The target is a PE domain-containing protein from Rhodococcus, possibly a single domain of it.

Target sequence: MSSPEQSIQLDDDVAGAAAGELLGVATRVVEMKKRFVEAAEAFEADARLDGDVMPASKATVDFFKKAASEAGSNLVDSSDKLEQIGNAINGRIAEGQFEQAQTVSEVGAVDSGGTPR

Starting nanobody, numbered sequentially along the chain: DVQLVESGGGVVQPGGSLRLSCVASGYATGDYGVGWYRQAPGKEREKVAHISIAGRTTYADSAKGRFTISRDESKNTVYLQMNSLRPEDTAAYYCRARSSYSPGFYWGQGTLVTVSS

Folding the sequences together gives this model.
């Protein structure tokens, strides 16, 4: 039976699943960015005639290219933040498992997993 | 299980170049962040470069301008292009990756880079 504090602490499997979900969202955000960039490129291609953007379309093409660049940058930032959080959780789990292994094997050393974050 | 295999290490003269490869296997799909780390004799392992799920790259100050990390998703491979090598770059180089749904991090076995003056 766990104490209230232990029941608040997620076990390694639950924490690992949460980290995995965050990393999965990071991947889907990257997919969204790719689709948005592709849509902007397709719009520009449709607006061209003989290699040049038609004058009537130029302002709209410029708007979509700028919007795609700005949205793309924001999506990359969001994906990176989600990845950082997921990796921090996973790093915490790995450190905890390493410390537990070291405590159990005080008469012998286990140093195969020294992991920088 | 994911396995990471580094290759491309060797002996080069100062000013030379090497390209390291980190091939992931046993993990069939998915994007993940990958880092290159190094450990010189008697020193702690340090991060050299990282490429995020979204493809953003970051570098240690010691690597900026000389090293380039890149990813080829079709080959499930991450590269570290090292130019203008210096004797202080001599180290064992390791790649580190993680899966979206597994706790912890995976490390390769390392590849030795020696820059002899």
């Amino acid at each position: 039976m766990s104490s209230p504090e232990q029941s608040i602490q997620l076990d390694d499997d639950v924490a690992g699943a949460a980290a995995g979900e965050l990393l999965g969202v990071a991947t889907r955000v990257v997919e969204m960015k790719k689709r948005f960039v592709e849509a902007a490129e397709a719009f520009e291609a449709d607006a061209r005639l003989d290699g040049d953007v038609m004058p009537a379309s130029k302002a709209t093409v410029d708007f979509f290219k700028k919007a795609a660049s700005e949205a793309g940058s924001n999506l990359v930032d969001s994906s990176d933040k989600l990845e950082q959080i997921g990796n921090a959780i996973n790093g915490r789990i790995a450190e905890g498992q390493f410390e537990q292994a070291q405590t159990v094997s005080e008469v012998g050393a286990v140093d195969s997993g020294g992991t920088p974050r | 299980d994911v396995q990471l295999v580094e290759s491309g290490g060797g002996v080069v003269q100062p000013g030379g170049s090497l390209r390291l490869s980190c091939v992931a296997s046993g993990y069939a799909t998915g994007d993940y962040g990958v880092g290159w780390y190094r450990q010189a004799p008697g020193k702690e392992r340090e991060k050299v470069a990282h490429i995020s799920i979204a493809g953003r790259t970051t570098y240690a100050d010691s690597a900026k301008g000389r090293f380039t990390i890149s990813r080829d998703e079709s080959k499930n491979t991450v590269y570290l292009q090292m130019n203008s090598l210096r004797p202080e770059d001599t180290a064992a180089y390791y790649c580190r990756a993680r899966s979206s749904y597994s706790p912890g991090f995976y490390w390769g076995q390392g590849t030795l880079v020696t820059v002899s003056s």

All structures and effects on binding are computed estimates that no experiment has tested.

Trial 1 mutates the binder with p.Ser52Gln in CDR2 and p.Phe105Glu in CDR3. The starting design, the initial incumbent, has no reliable pose, so neither old residue has assignable contacts. Predicted affinity falls. The variant cannot be placed reliably either, leaving the cause unknown.

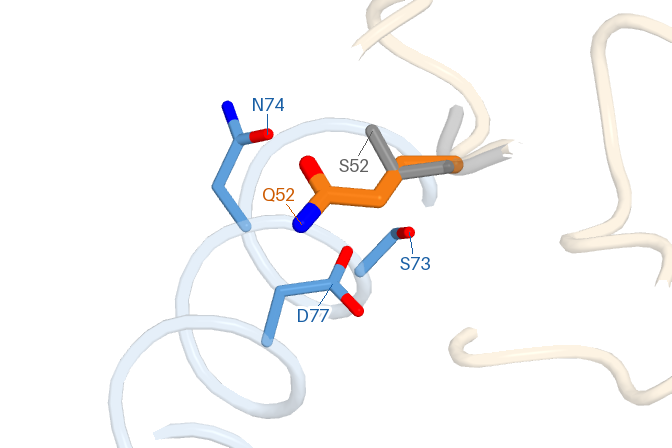
p.Ser52Gln near target Ser73, Asn74 and Asp77, with the old binder laid onto the new pose (old side chain gray, new orange, target blue). Only one of the repeated predictions is pictured each time, with dashes for its possible hydrogen bonds; the discussion ignores those that don't recur across predictions.

Trial 2 combines p.His50Tyr and p.Arg56Leu in CDR2 with p.Arg98Glu in CDR3, all at positions without established contacts. The modelled interface deteriorates. The binder becomes more negative, but no dependable pose links this to the result.

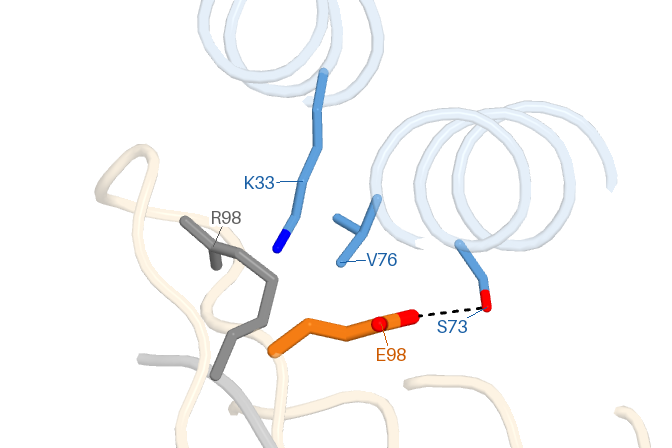
p.Arg98Glu with target Lys33, Ser73 and Val76, the old binder laid onto the new pose.

Trial 3 pairs p.Asp31Tyr in CDR1 with p.Ser52Thr, again with no known partners for the old residues. Predicted affinity is essentially unchanged. The added ring and methyl group do not settle the pose, and the starting design stays.

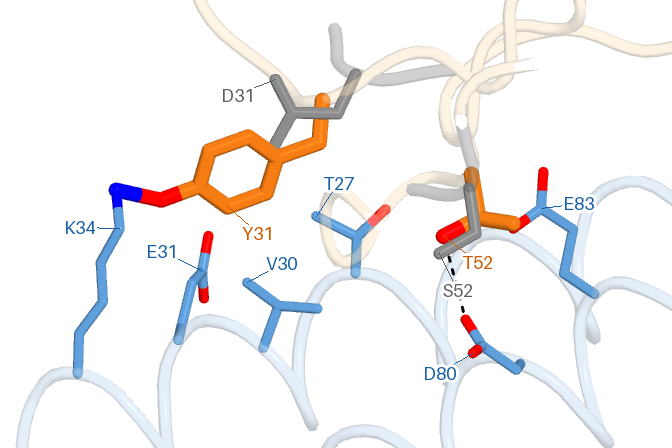
p.Asp31Tyr and p.Ser52Thr with target Thr27, Val30, Glu31, Lys34, Asp80 and Glu83.

Trial 4 joins p.Ser52Thr to p.Ser99Arg in CDR3, replacing two serines whose contacts are undefined. Predicted affinity falls, and the placement remains too uncertain to show why.

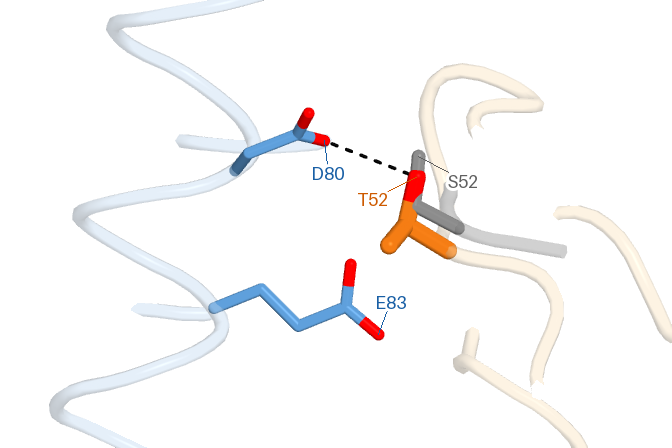
p.Ser52Thr with target Asp80 and Glu83.

In trial 5, p.Ser52His and p.Ile53Tyr put rings at adjacent CDR2 positions with no established partners. The modelled interface deteriorates. No trustworthy pose emerges to explain this, and the starting design remains the incumbent.

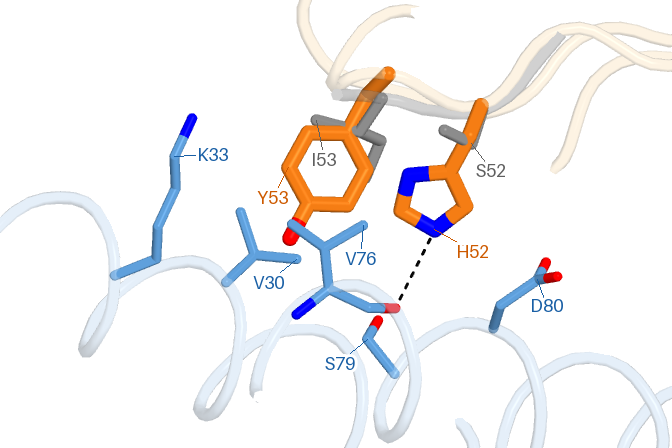
p.Ile53Tyr and p.Ser52His with target Val30, Lys33, Val76, Ser79 and Asp80, the old binder laid onto the new pose.

Trial 6 applies p.Asp31Tyr, p.Ser52Thr and p.Arg98Asn to the still unplaced starting design. Predicted affinity rises sharply, and the variant becomes the incumbent. In the pose that now appears, Tyr31 lies against target Thr27, Val30, Glu31 and Lys34, hydrogen-bonding to the lysine. Thr52 packs against and hydrogen-bonds to target Asp80, while Asn98 rests on target Leu23 and hydrogen-bonds to target Asn87. Only p.Arg98Asn separates this variant from trial 3, so it is decisive in this background. A shorter polar side chain probably fits between the target's helices where arginine does not.

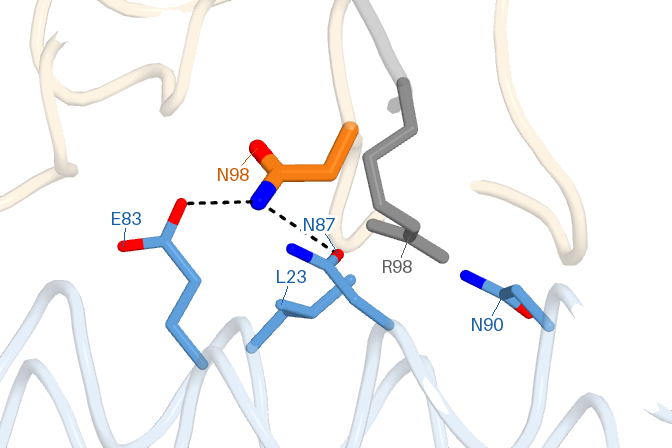
p.Arg98Asn with target Leu23, Glu83, Asn87 and Asn90.

Trial 7 introduces p.Tyr31His, p.Ala54Ile and p.Gly104Arg. In the incumbent, Tyr31 covers the target helix from Thr27 to Lys34, Ala54 meets target Val76, and the Gly104 backbone hydrogen-bonds to target Asn90. The modelled interface deteriorates severely. The pose is no longer reliable; a smaller ring at 31 or added bulk at 54 or 104 could be responsible.

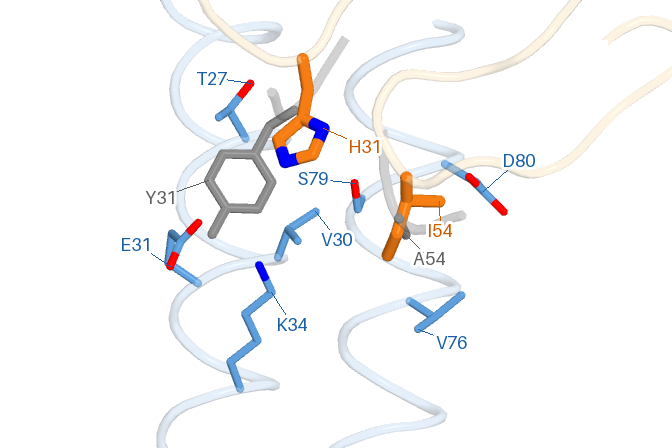
p.Ala54Ile and p.Tyr31His with target Thr27, Val30, Glu31, Lys34, Val76, Ser79 and Asp80.

Trial 8 makes p.Asn98Glu and p.Ser99Arg in CDR3, where Asn98 contacts target Leu23 and Asn87, and Ser99 only grazes Leu23. The modelled interface improves greatly, and both mutations are carried into the new incumbent. Glu98 keeps the Asn87 hydrogen bond and packs against target Leu23, Glu83 and Asn87, despite sharing the charge of nearby Glu83. Arg99 merely brushes target Gly20 and Leu23. The pose shifts: Thr52 now reaches target Glu83, Ser100 hydrogen-bonds to target Thr27, and Tyr101 forms a backbone-to-backbone hydrogen bond with target Gly20. The gain may reflect better seating of the whole loop, and neither mutation can be credited alone.

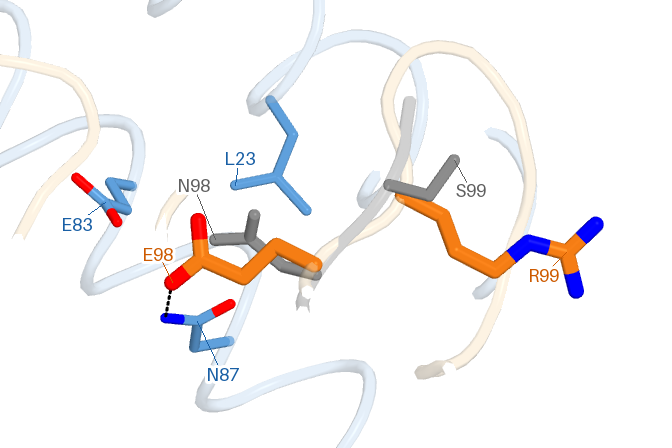
p.Asn98Glu and p.Ser99Arg with target Leu23, Glu83 and Asn87.

Trial 9 tests p.Ala54Gly, at the contact with target Val76, and p.Gly104Arg, at the backbone bond to target Asn90. Predicted affinity drops steeply. Gly54 only skims target Val30, Val76, Ser79 and Asp80, Arg104 finds no lasting partner, and Tyr101 loses its hydrogen bond to the target Gly24 backbone. Removing the methyl group probably weakens packing, while arginine may disturb a loop shape that glycine permits.

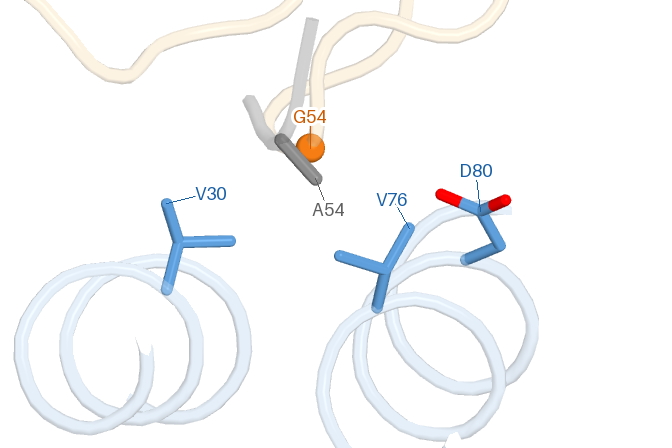
p.Ala54Gly with target Val30, Val76 and Asp80.

Trial 10 brings in p.Glu98Met and p.Gly104Tyr, replacing residues that hydrogen-bond to target Asn87 and Asn90, respectively. The result is a large fall in predicted affinity. Met98 packs against target Leu23, Asn87 and Asn90 without a hydrogen bond, and Tyr104 hardly reaches Asn90. Tyr31 gains packing on target Lys34, and binder Glu73 forms a salt bridge with that lysine. However, Tyr31 loses its backbone bond to target Thr27, Thr52 leaves target Glu83, and Ile53 leaves target Val30. Relieving the like-charge pairing at 98 apparently does not offset these losses.

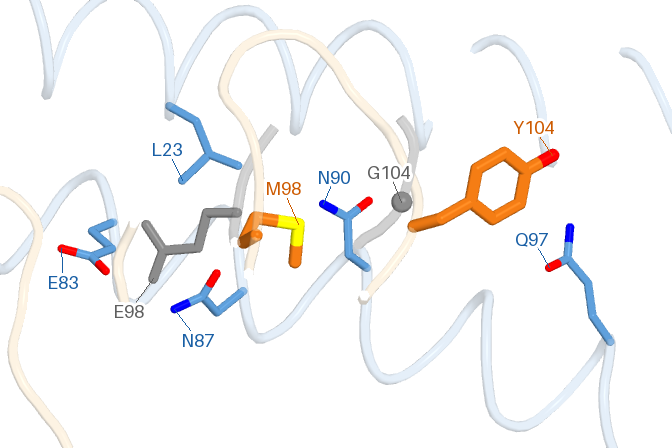
p.Glu98Met and p.Gly104Tyr with target Leu23, Glu83, Asn87, Asn90 and Gln97.

In trial 11, the mutations are p.Ser100Asn and p.Tyr101Phe. Ser100 hydrogen-bonds to target Thr27, while Tyr101 packs against target Glu21 and Gly24 and hydrogen-bonds to target Arg28 and the backbones of Gly20 and Gly24. The modelled interface deteriorates markedly. In a shifted pose, Asn100 has no steady contact, Phe101 retains only packing on Gly24, and Thr52 stops packing against target Asp80. Both mutations remove a hydroxyl, suggesting that these groups help hold CDR3 against the helix.

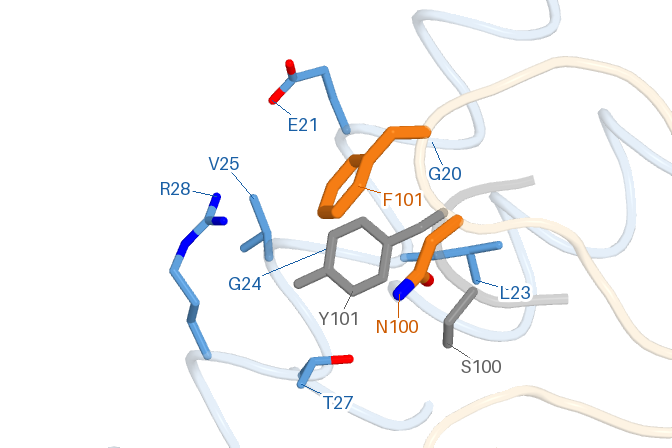
p.Tyr101Phe and p.Ser100Asn with target Gly20, Glu21, Leu23, Gly24, Val25, Thr27 and Arg28.

Trial 12 combines p.Thr52His, p.Ala54Phe and p.Phe105His. Beforehand, Thr52 contacts target Asp80 and Glu83, Ala54 contacts target Val76, and Phe105 lies on target Asn87 and Asn90. Predicted affinity falls sharply. With no dependable pose, crowding by the two new CDR2 rings is plausible but cannot be separated from the change at 105.

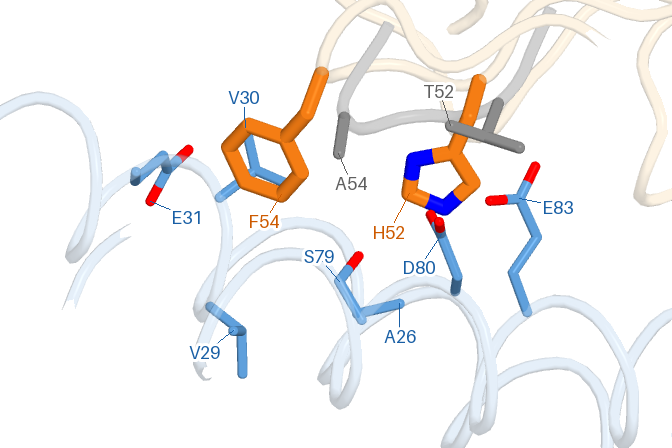
p.Ala54Phe and p.Thr52His with target Ala26, Val29, Val30, Glu31, Ser79, Asp80 and Glu83, the variant laid onto the incumbent's pose.

Trial 13 pairs p.Ile51Val, at a CDR2 residue that scarcely touches target Glu83, with p.Tyr101Phe, at the residue spanning target Gly20 to Arg28. The modelled interface deteriorates greatly, and the binder can no longer be placed with confidence. Together with trial 11, this points to the tyrosine hydroxyl, although the valine could also alter how CDR2 is supported.

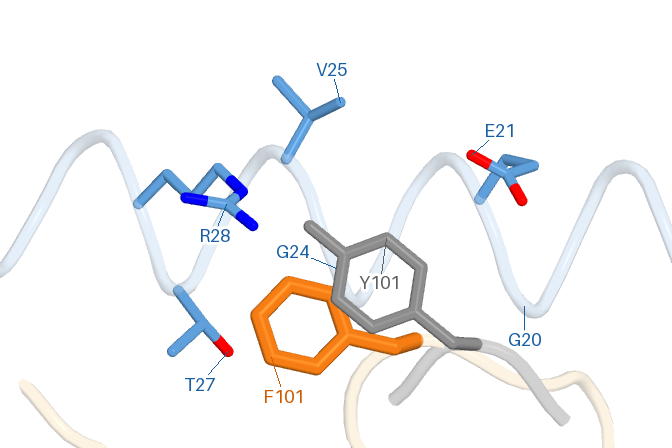
p.Tyr101Phe with target Gly20, Glu21, Gly24, Val25, Thr27 and Arg28, the variant laid onto the incumbent's pose.

Trial 14 comprises p.Ile53His, p.Glu98Leu and p.Pro103Thr. Ile53 packs against target Ala26, Val30 and Glu83 and bonds to Glu83 through its backbone. Glu98 hydrogen-bonds to target Asn87, and Pro103 rests on target Gly16. A steep fall in predicted affinity follows. No reliable pose remains, possibly because histidine suits the largely nonpolar patch poorly, leucine cannot bond to Asn87, or threonine loosens the loop.

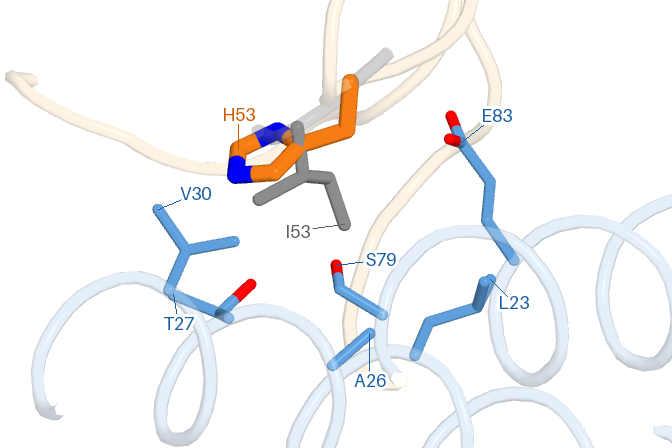
p.Ile53His with target Leu23, Ala26, Thr27, Val30, Ser79 and Glu83.

Trial 15 applies p.Glu98Asn and p.Ser100Phe to residues that hydrogen-bond to target Asn87 and Thr27, respectively. Predicted affinity falls, though not steeply. Asn98 keeps only packing on target Leu23, and Phe100 lies on target Leu23 and Gly24. His50 gains a hydrogen bond to target Glu83, Tyr101 gains packing on target Gly20, and Pro103 reaches target Ile93. Meanwhile, Tyr31 loses its backbone bond to Thr27, and Tyr101 loses its bonds to the Gly20 and Gly24 backbones. The new contacts seem to compensate only partly.

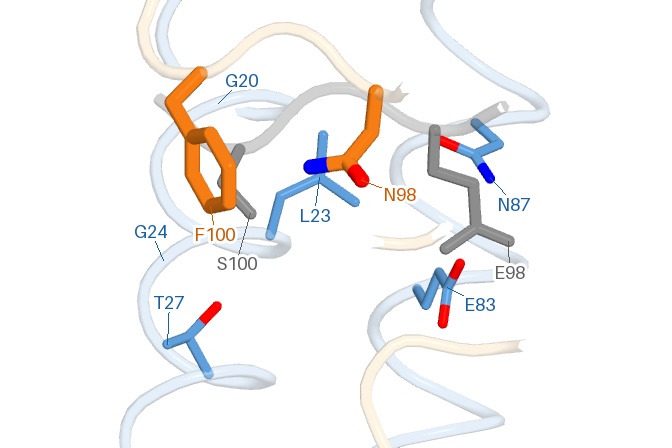
p.Glu98Asn and p.Ser100Phe with target Gly20, Leu23, Gly24, Thr27, Glu83 and Asn87.

Trial 16 introduces p.Tyr31Leu, p.Pro103Leu and p.Gly104Glu. Tyr31 packs against target Thr27, Val30 and Glu31 and hydrogen-bonds to Thr27 and Lys34; Pro103 and Gly104 meet target Gly16 and Asn90, respectively. The modelled interface deteriorates severely. The pose becomes uncertain, perhaps because leucine lacks tyrosine's ring and hydroxyl, or because the proline-glycine pair shapes CDR3.

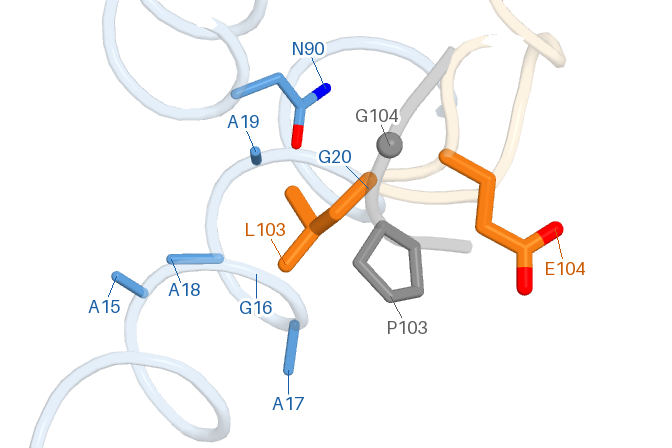
p.Pro103Leu and p.Gly104Glu with target Ala15 through Gly20 and Asn90, the variant laid onto the incumbent's pose.

In trial 17, p.Ser100Gln and p.Pro103Gln replace the partners of target Thr27 and Gly16. Predicted affinity drops substantially. The pose shifts, with Gln100 only grazing Thr27 and Gln103 making no persistent contact. Tyr31 also stops packing on target Glu31, and Tyr101 on target Glu21. Long, flexible side chains appear ill suited to this close approach to the helix.

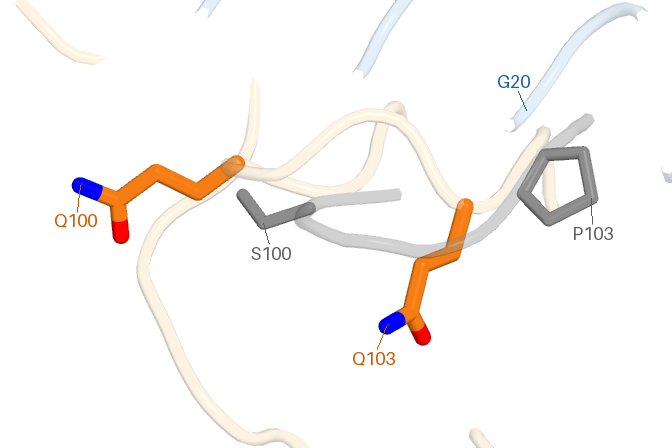
p.Ser100Gln and p.Pro103Gln with target Gly20, the old binder laid onto the new pose.

Trial 18 makes p.Thr52Ser, p.Glu98Gln and p.Arg99Ser. Thr52 contacts target Asp80 and Glu83, Glu98 contacts target Leu23, Glu83 and Asn87, and Arg99 brushes target Gly20 and Leu23. The modelled interface deteriorates markedly. Ser52 keeps the Asp80 hydrogen bond but loses the packing, Gln98 rests on Leu23 and hydrogen-bonds to Glu83 and Asn87, and Ser99 just grazes Leu23. As the pose shifts, Ser100 trades its bond to target Thr27 for packing on Leu23, and Tyr101 loses its backbone bond to Gly20 and its packing on target Glu21. Since the contacts at 98 look favorable, the cost may come from the missing methyl at 52 or a displaced CDR3.

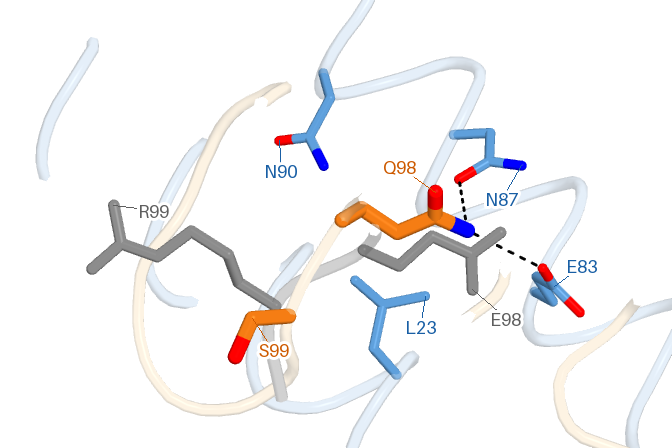
p.Glu98Gln and p.Arg99Ser with target Leu23, Glu83, Asn87 and Asn90.

Trial 19 combines p.Gly33Lys, at a CDR1 residue in slight contact with target Glu83, and p.Ser100Tyr, at the partner of target Thr27. Predicted affinity falls sharply. No credible pose survives; both side chains are much larger than before and may crowd the interface.

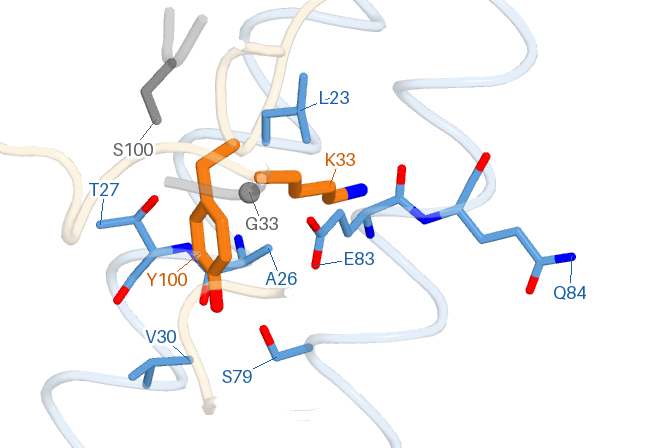
p.Ser100Tyr and p.Gly33Lys with target Leu23, Ala26, Thr27, Val30, Ser79, Glu83 and Gln84.

The best design overall is that of trial 8, carrying p.Asp31Tyr, p.Ser52Thr, p.Arg98Glu and p.Ser99Arg relative to the start. Its predicted affinity is far higher than that of the starting design, and its interface is modelled with moderate confidence.

Final sequence: DVQLVESGGGVVQPGGSLRLSCVASGYATGYYGVGWYRQAPGKEREKVAHITIAGRTTYADSAKGRFTISRDESKNTVYLQMNSLRPEDTAAYYCRAERSYSPGFYWGQGTLVTVSS

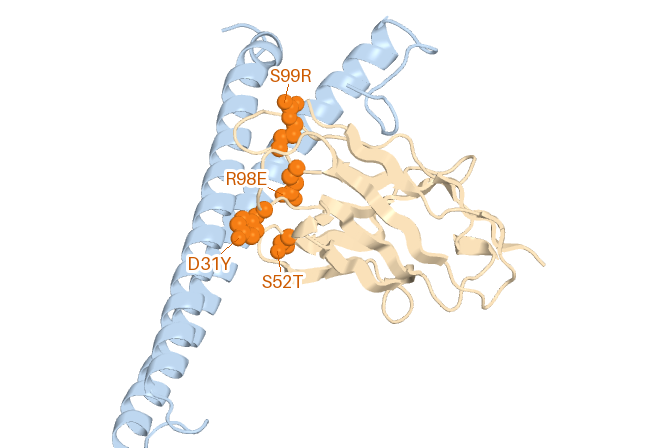
The whole final complex, with the target pale blue, the binder pale orange and side chains that differ from the start as orange spheres.

The predictions favor a binder that spans two helical stretches of the target, Gly16 to Lys34 and Val76 to Asn90. Along the first, they favor tyrosines at binder positions 31 and 101, whose rings lie on the helix while their hydroxyls reach polar partners. A small hydroxyl side chain at 100 suits target Thr27, and Pro103 rests on target Gly16. Along the second, Thr52 engages target Asp80, nonpolar Ile53 reaches across to target Val30, and Ala54 meets target Val76. Binder Arg56 forms salt bridges with target Asp77 and Asp80, Gly104 and Phe105 meet target Asn90, and framework Trp107 rests on target Gly113 in a loop. At 98, the predictions favor a polar residue able to hydrogen-bond to target Asn87, with glutamate alongside Arg99 the best combination tried.

Changes to avoid are arginine or nonpolar residues at 98, loss of either tyrosine, added bulk at 33, 54 or 100, and replacement of Pro103 or Gly104. Because every trial changes several residues at once, most of these preferences are inferred from combinations.